A tyrosine on a helix of YpaA, an uncharacterized protein from Lactococcus lactis subsp. lactis, stood out in the site considered here, offering both an aromatic ring and a hydroxyl group. The site also included other aromatic residues, small polar residues and charges of both signs. The binder was an antibody Fv made of VH and VL chains.

Target sequence: MTILTIILSLLVALEFFYIMYLETFATSSKTTSRVFNMGKEELERSSVQTLFKNQGIYNGLIGLGLIYAIFFSSAQLEIVRLLLIYIILVALYGSLTSNKKIILTQGGLAILALISSFF

Starting Fv: VH: QVQLQQSGPRLVRPSQTLSLTCAISGDSLSNSVDELSWIRQSPSRGLEWLGRTELDIFVENDYAVSVKSRITVNPDTSRNQFTLQLNSVTPEDTALYYCARKRLFPPSDEERRRYWGQGTLVTVSS VL: QSALTQPASVSGSPGQSITISCTGTSSDVGRYGLVSWYQQHPDKAPKVLLYETSKRFSGVSSRFSGSKSGNTASLTISGLQAEDQADYHCSSLNSDGLKVFGGGTKLTVL

Backbone model:
Amino acid sequence: MTILTIILSLLVALEFFYIMYLETFATSSKTTSRVFNMGKEELERSSVQTLFKNQGIYNGLIGLGLIYAIFFSSAQLEIVRLLLIYIILVALYGSLTSNKKIILTQGGLAILALISSFF
Amino acid sequence: QVQLQQSGPRLVRPSQTLSLTCAISGDSLSNSVDELSWIRQSPSRGLEWLGRTELDIFVENDYAVSVKSRITVNPDTSRNQFTLQLNSVTPEDTALYYCARKRLFPPSDEERRRYWGQGTLVTVSS
Amino acid sequence: QSALTQPASVSGSPGQSITISCTGTSSDVGRYGLVSWYQQHPDKAPKVLLYETSKRFSGVSSRFSGSKSGNTASLTISGLQAEDQADYHCSSLNSDGLKVFGGGTKLTVL
């Protein structure tokens, strides 16, 4: 993998660790309210808290998967591409069902990283 | 055992700034994500939520509309405490002031226990 | 004037059930049922009884129950005891994420 693809994929991993932080650790914070366009009173519901905290673990593990692929895998490029495609498809679904900006805010770096992996 | 201990002056003159401190013992603010808030109580207004600061990587504040122009809540994680500043006080600000803490990241809802300070009666008069 | 409306006082005899109301708007009480109830004895800080309308906090007697209909939440205390004599407060989060309190209700056990 080129240095550019490594840097972009690391930025994607950092973004997904930040998403995990918001969803799992700061679920009902004002920042999470703004990022996910959900009222603080919605985020304080026990059912939403449970779902968000669990969803954050999924996102954090994707970030960890990117770190593993970059530094510890013999199939580095293959795994990075798989995870980037996964991220882009999930972001596309989110943009169609929730907030149109999700494809850019959650998938934009992943798109750039994926494109860069072909050069 | 987590305890909140309040301190600050009990008499403040009109037009001055009311400043109260809430110190936390038995737990550390630097190891948690917290909501730190101030509530006051008076015979004429009952309980009145004044505002909060959310303490994590980013510090975010929300204040009640009635005091928004005059209030500041500041965390101080290095001293394990947080403060209330209320500017330009009037006799209507005379009340029993409480600090409160809620951990936003507990293992369960029951462990999100909100802890209250003992209360500080602040009188605003000449 | 408080954001949420509670009766100023209620009374009941030992063993009876009483209900304390808390009326707000569609932007707070009527929204997601995030109503909390607090009990306050003289010279003490309020203690939480219920959260999220009907969930009892750890250690709270099953004699305390909560419900909501439209823009009104209710706290019901069954089997009244002398120790239940206290002030009772409701609170909610509004659609702006700000906390609002009721005016408080003094419960007298006759």
């Amino acid at each position: 993998m080129t240095i550019l693809t490594i840097i972009l994929s690391l930025l994607v991993a950092l973004e997904f660790f930040y998403i995990m932080y918001l969803e799992t650790f700061a679920t009902s914070s004002k920042t999470t309210s703004r990022v996910f366009n959900m009222g603080k009173e919605e985020l304080e519901r026990s059912s939403v808290q449970t779902l968000f905290k669990n969803q954050g673990i999924y996102n954090g593990l994707i970030g960890l998967g990117l770190i593993y692929a970059i530094f510890f895998s013999s199939a580095q490029l293959e795994i990075v591409r798989l995870l980037l495609i996964y991220i882009i498809l999930v972001a596309l679904y989110g943009s169609l069902t929730s907030n149109k900006k999700i494809i850019l805010t959650q998938g934009g770096l992943a798109i750039l990283a994926l494109i860069s992996s072909f050069f | 055992q987590v305890q909140l201990q309040q301190s600050g002056p009990r008499l403040v003159r009109p037009s001055q700034t009311l400043s109260l401190t809430c110190a936390i013992s038995g737990d550390s603010l630097s190891n948690s994500v917290d909501e730190l808030s101030w509530i006051r109580q008076s015979p004429s207004r009952g309980l009145e939520w004044l505002g909060r600061t959310e303490l994590d990587i980013f510090v975010e504040n929300d204040y009640a509309v009635s005091v928004k122009s005059r209030i500041t809540v500041n965390p101080d994680t290095s001293r394990n405490q947080f403060t209330l500043q209320l500017n330009s006080v009037t006799p209507e600000d005379t009340a029993l002031y409480y600090c409160a803490r809620k951990r936003l990241f507990p293992p369960s809802d029951e462990e999100r226990r909100r802890y209250w300070g003992q209360g500080t009666l602040v009188t605003v008069s000449s | 004037q408080s954001a949420l409306t509670q009766p100023a006082s209620v009374s009941g005899s030992p063993g009876q059930s009483i209900t304390i109301s808390c009326t707000g708007t569609s932007s707070d009480v009527g929204r997601y049922g995030l109503v909390s109830w607090y009990q306050q004895h003289p010279d003490k800080a309020p203690k939480v009884l219920l959260y999220e309308t009907s969930k009892r906090f750890s250690g709270v007697s099953s004699r305390f129950s909560g419900s909501k209909s439209g823009n009104t939440a209710s706290l019901t205390i069954s089997g009244l005891q002398a120790e239940d004599q206290a002030d009772y407060h409701c609170s909610s989060l509004n659609s702006d994420g700000l906390k609002v309190f009721g005016g408080g209700t003094k419960l007298t056990v006759l």

All structures and binding outcomes described here were predicted computationally, and none was measured. Numbering is sequential along each chain, and residues without a VH or VL label belong to the target. Each variant was built on, and compared with, the best design so far, called the baseline.

## Variant 1

The first variant combined F to Y at VH position 105, R to K at VH 112, L to Y at VL 93 and N to A at VL 94. Predicted affinity was lower. Neither it nor the starting Fv could be placed reliably on the target, so contacts offered no explanation.

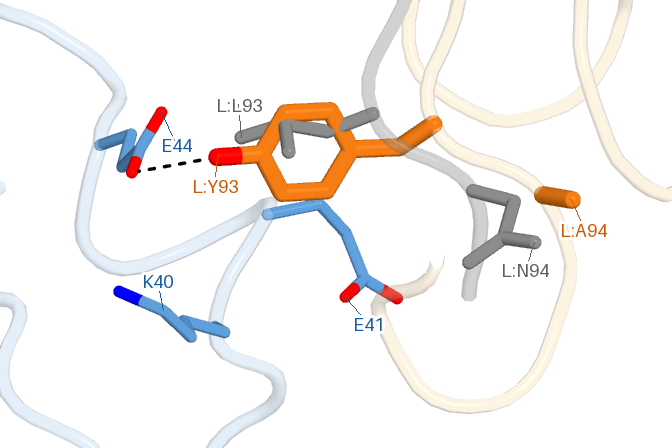
L to Y at VL 93 and N to A at VL 94, with old side chains gray, new ones orange, and target K40, E41 and E44 blue. Each close-up shows one of several predicted models, with close polar atoms joined by dashes; a bond that most other predictions lack is treated as absent in the text.

## Variant 2

L to F at VH position 104, E to Y at VH 111 and G to E at VL 33 were predicted to boost binding, and all entered the baseline. A defined complex emerged. VH F104 lay against the S28–S29 loop, its backbone hydrogen-bonded to K53, while VH Y111 packed against Q49 and hydrogen-bonded to it. VL E33 made no consistent contact, so the two rings were the likelier contributors, although neither was tested alone.

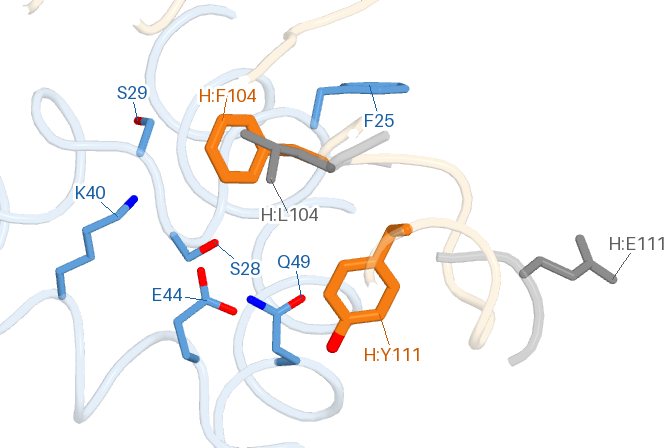
L to F at VH 104 and E to Y at VH 111, with target residues including S28, S29 and Q49.

## Variant 3

With F to L at VH position 104, F to Y at VH 105 and R to K at VH 112, predicted affinity was far lower. The complex became uncertain. In the baseline, VH F105 had rested on T24 and F25, and VH R112 had only grazed residues 44 to 46. Removing the VH F104 ring from its loop was a plausible cause, since the other mutations preserved aromaticity or charge.

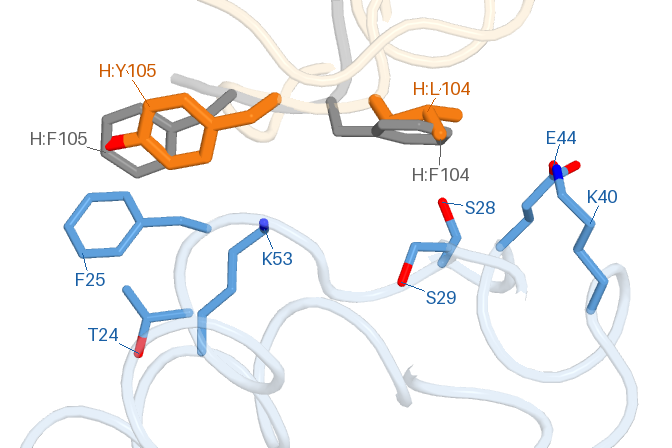
F to L at VH 104 and F to Y at VH 105, with target T24, F25, S28 and S29.

## Variant 4

E to W at VH position 54, F to T at VH 104 and S to K at VL 95 were predicted to diminish binding greatly. No reliable arrangement remained. VH E54 had formed a salt bridge with K40 and a hydrogen bond to the K30 backbone, roles poorly suited to a bulky, neutral tryptophan. VL S95 had been peripheral, but the simultaneous loss of VH F104 prevented assigning a single cause.

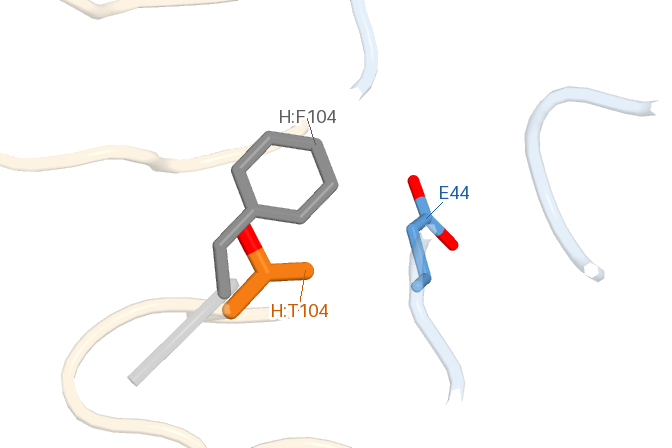
F to T at VH 104 with target E44, the old binder superimposed on the new pose.

## Variant 5

After V to W at VH position 33, D to S at VH 56 and Y to H at VL 32, predicted affinity was lower. The Fv again lacked a settled position. VH V33 had fitted against Y21 and A26, VH D56 had touched Y21 and hydrogen-bonded to T31, and VL Y32 had covered E41, E42 and R45. Tryptophan may have crowded the valine's space, though either other mutation could have contributed.

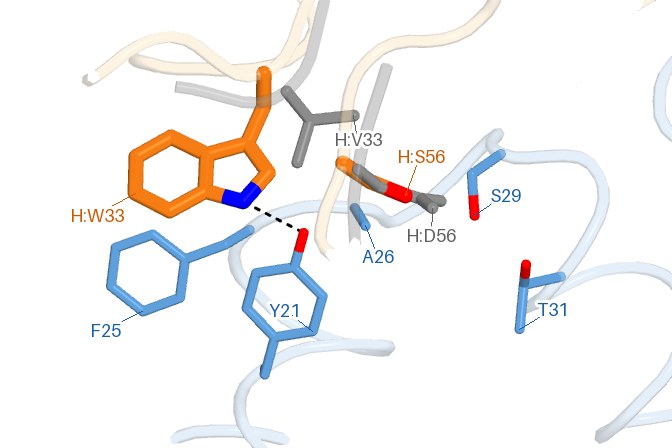
V to W at VH 33 and D to S at VH 56, with target Y21, A26 and T31.

## Variant 6

I to L at VH position 57, F to Y at VH 105 and Y to N at VL 32 left predicted affinity about the same, and the baseline stood. VH L57 retained packing with Y18 and Y21 and added a backbone hydrogen bond to Y21. VH Y105 still met T24 and F25, whereas the smaller VL N32 reached only E41. Modest gains and losses may have cancelled.

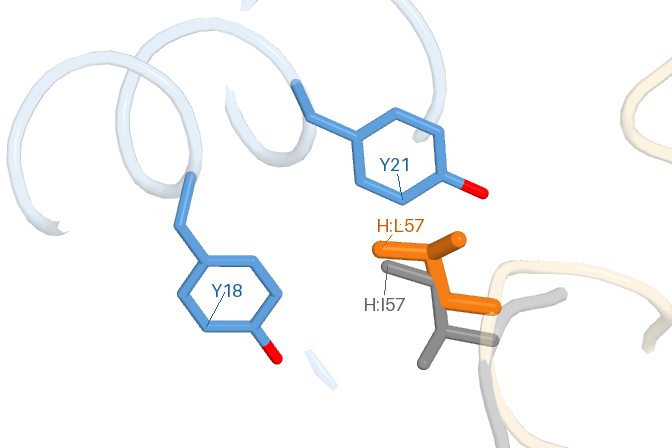
I to L at VH 57, with target Y18 and Y21.

## Variant 7

This variant carried E to D at VH position 60, F to Y at VH 105 and R to K at VH 112. Predicted affinity was essentially unchanged, and none was kept. VH D60 preserved the glutamate's K30 contact and R34 salt bridge while adding a hydrogen bond to T31, and VH K112 bonded to S46. Because the last two mutations also occurred in variant 3, their tolerance here implicated the loss of VH F104 in that decline.

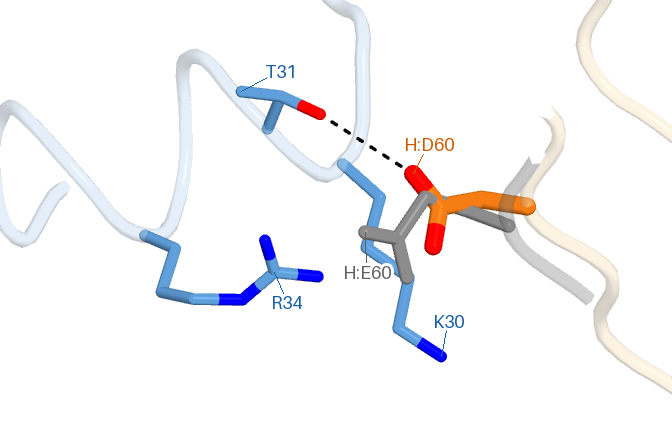
E to D at VH 60, with target K30, T31 and R34.

## Variant 8

D to T at VH position 56, I to L at VH 57 and R to G at VL 31 gave higher predicted affinity and a new baseline. VH T56 stayed against Y21 but lacked the aspartate's bond to T31. VH L57 gained a backbone hydrogen bond to Y21, and VH F58 took over its packing against Y18. VL G31 gave up a salt bridge to E41. A better fit around the two tyrosines may have outweighed the lost polar contacts.

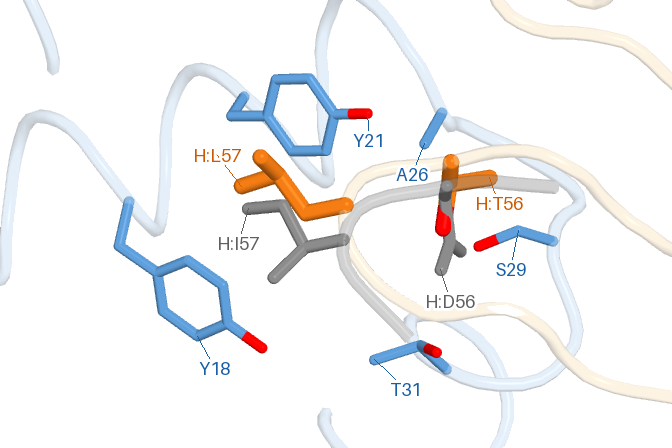
I to L at VH 57 and D to T at VH 56, with target Y18, Y21 and T31.

## Variant 9

For F to L at VH position 104, F to Y at VH 105 and R to Q at VH 113, predicted affinity was probably lower. VH L104 kept the backbone bond to K53 but lost the ring's packing against A26, S28 and S29, suggesting that leucine covered this loop less well. VH Y105 preserved its contacts, and VH 113 had no lasting contact in either form.

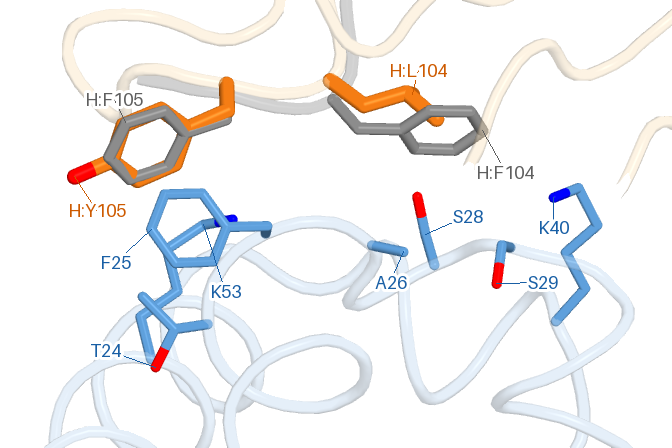
F to L at VH 104 and F to Y at VH 105, with target F25, A26, S28, S29 and K53.

## Variant 10

Together, T to F at VH position 56, L to H at VL 93 and N to E at VL 94 were predicted to diminish binding sharply. The complex could no longer be modelled with confidence. Phenylalanine may have been too large for the threonine's place beside Y21. VL L93 had packed against K40 and E41, and VL N94 had brushed E41, which might have repelled the new glutamate.

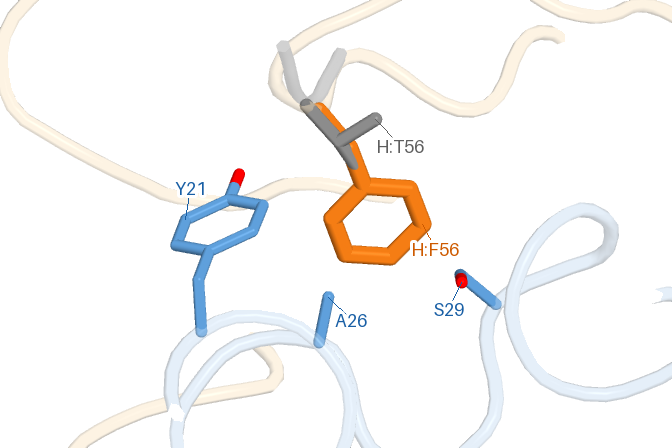
T to F at VH 56, with target Y21, A26 and S29.

## Variant 11

E to D at VH position 60, R to K at VH 112 and L to Y at VL 93 made little difference to predicted affinity and were not retained. VL Y93 extended the leucine's packing from K40 and E41 to E44. VH D60 traded the R34 salt bridge for a hydrogen bond to T31, and VH K112 lost contact with S46. The R34 bridge therefore appeared dispensable.

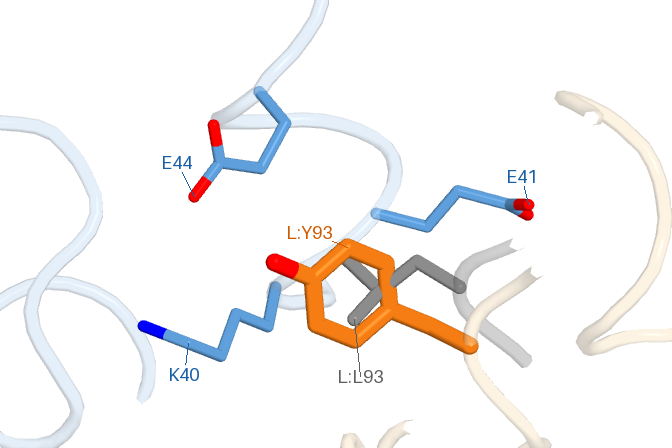
L to Y at VL 93, with target K40, E41 and E44.

## Variant 12

The mutations were F to T at VH position 58, F to Q at VH 104, R to P at VH 112 and N to G at VL 94. Predicted affinity was lower. VH T58 lost Y18, VH P112 lost S46, and VL G94 remained peripheral. VH Q104 replaced ring packing with hydrogen bonds to S28. Such bonds compete with water, and may not have repaid the removal of two aromatic rings.

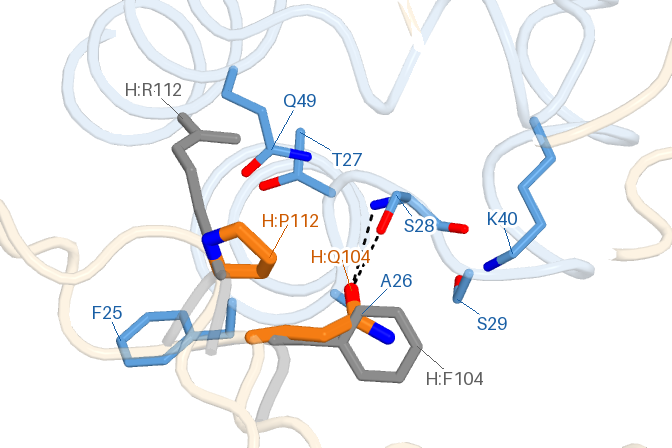
F to Q at VH 104 and R to P at VH 112, with target A26, S28, S29 and Q49.

## Variant 13

E to I at VH position 60, F to Y at VH 105 and S to T at VH 108 were predicted to diminish binding severely. VH I60 touched K30 and T31 but could not form the R34 salt bridge. VH Y105 had been tolerated before, and VH 108 made no regular contact. Since aspartate had served without that bridge, the likely problem was the loss of a polar, negative group beside two basic residues.

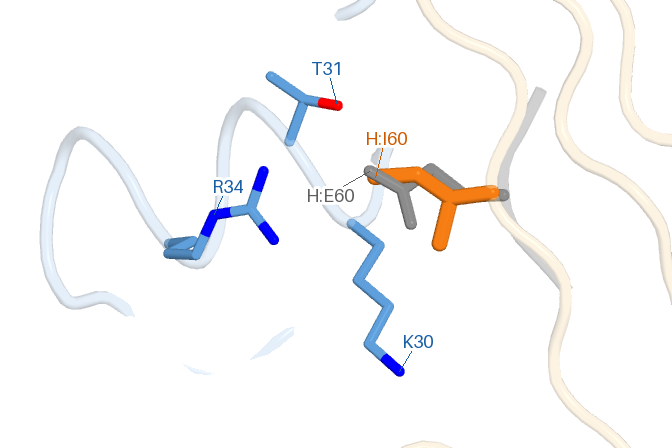
E to I at VH 60, with target K30, T31 and R34.

## Variant 14

With V to L at VH position 33, L to H at VL 93 and S to N at VL 95, predicted affinity held about level, leaving the baseline in place. Packing at VH 33 shifted from A26 to Y21 and F25. VL H93 only skimmed E41, and VL N95 made no persistent contact. Tolerance of this histidine suggested that the other mutations in variant 10 had mattered more.

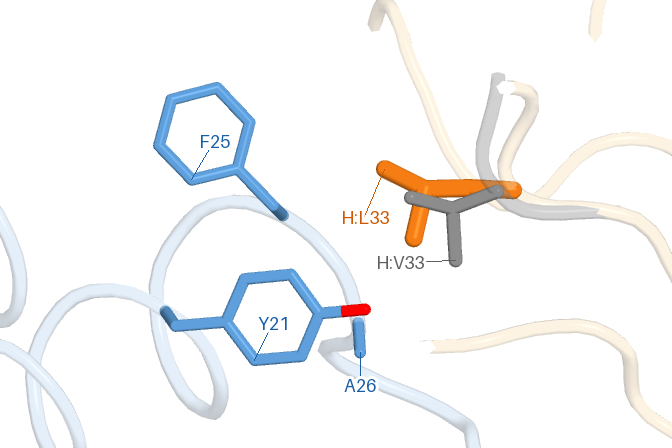
V to L at VH 33, with target Y21, F25 and A26.

## Variant 15

R to L at VH position 103, F to Y at VH 105 and L to Y at VL 93 were predicted to boost binding and were carried forward. VL Y93 again reached E44, and VH Y105 stayed on T24 and F25. Elsewhere, VH E35 gained a salt bridge to K40, and the backbones of VL E33 and VL L34 bonded to E41. Both tyrosines had appeared in neutral variants, so VH L103, despite having no stable target contact, may have helped by altering loop shape or charge.

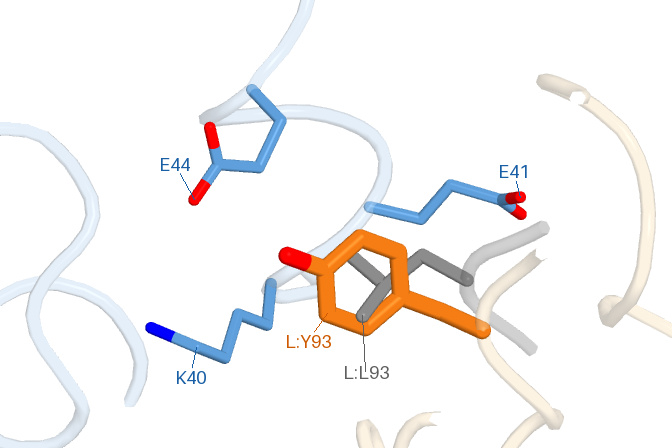
L to Y at VL 93, with target K40, E41 and E44.

## Variant 16

V to I at VH position 33, Y to F at VH 105 and R to K at VH 112 yielded similar predicted affinity, and the baseline remained. VH I33 met Y21 and F25 instead of A26, while VH F105 packed as tyrosine had. VH K112 added a salt bridge to E44, but VH E35 lost its bridge to K40, perhaps offsetting the gain.

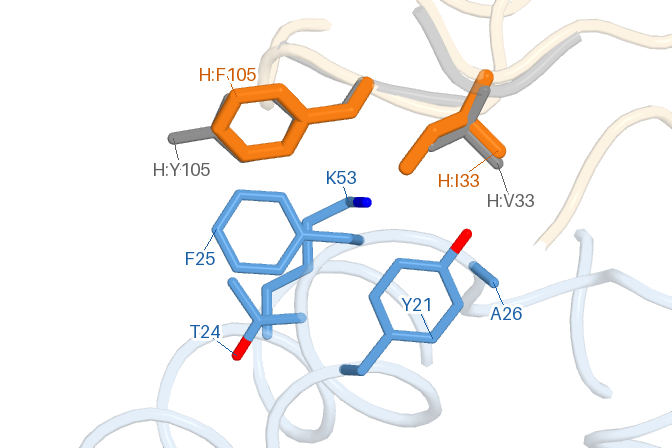
Y to F at VH 105 and V to I at VH 33, with target Y21, T24, F25 and A26.

## Variant 17

This variant joined D to L at VH position 34, E to D at VH 60, Y to F at VH 105 and G to D at VL 97. Predicted affinity was slightly higher, making it the baseline. Where glycine had scarcely reached K40, VL D97 packed against G39 and K40 and hydrogen-bonded to the K40 backbone. VH D60 again exchanged R34 for T31, VH F105 kept its partners, and VH L34 made no steady contact. The new VL contacts plausibly helped, though their effect was not isolated.

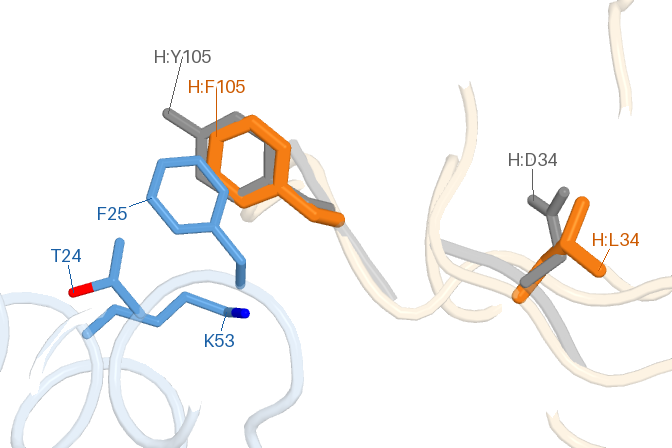
Y to F at VH 105 and D to L at VH 34, with target T24, F25 and K53.

## Variant 18

Y to R at VL position 32, L to W at VL 34 and D to L at VL 97 were predicted to diminish binding. VL L97, whose side chain could not accept a hydrogen bond, lost the aspartate's hold on G39 and K40. VL W34 retained R45 but lost both packing and a backbone bond with E41, while VL 32 remained marginal. Either loss could have explained the decline.

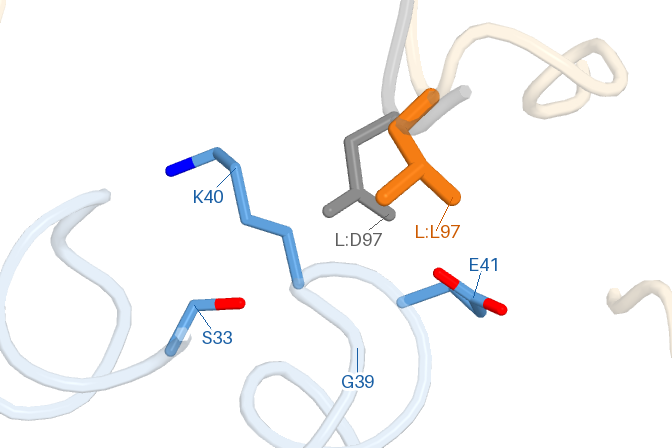
D to L at VL 97, with target S33, G39, K40 and E41.

## What the predictions favored

Variant 17 was the best design overall, with far higher predicted affinity than the starting Fv and an interface modelled with moderate confidence.

Final Fv: VH: QVQLQQSGPRLVRPSQTLSLTCAISGDSLSNSVLELSWIRQSPSRGLEWLGRTELTLFVDNDYAVSVKSRITVNPDTSRNQFTLQLNSVTPEDTALYYCARKLFFPPSDEYRRRYWGQGTLVTVSS VL: QSALTQPASVSGSPGQSITISCTGTSSDVGGYELVSWYQQHPDKAPKVLLYETSKRFSGVSSRFSGSKSGNTASLTISGLQAEDQADYHCSSYNSDDLKVFGGGTKLTVL

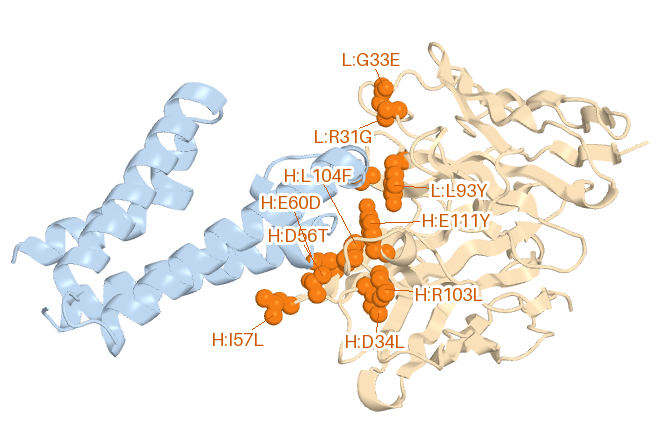
The final complex, with the target pale blue, the binder pale orange and side chains that differ from the start as orange spheres.

Because mutations came in groups, preferences at single positions remained inferences. The predictions favored phenylalanine at VH 104 against S28 and S29, either phenylalanine or tyrosine at VH 105 against T24 and F25, and tyrosine at VH 111 beside Q49. Around Y18 and Y21, they favored aliphatic residues at VH 33 and VH 57, a compact residue at VH 56 and a ring at VH 58.

The target's basic residues were best matched by acids: glutamate at VH 54 for K40, either acid at VH 60 near K30, and aspartate at VL 97 by the K40 backbone. VL L34 and VL Y93 covered neighboring E41. The predictions argued against nonaromatic residues at VH 104, large rings at VH 33, VH 56 or VL 34, and hydrophobic replacements for those three acids.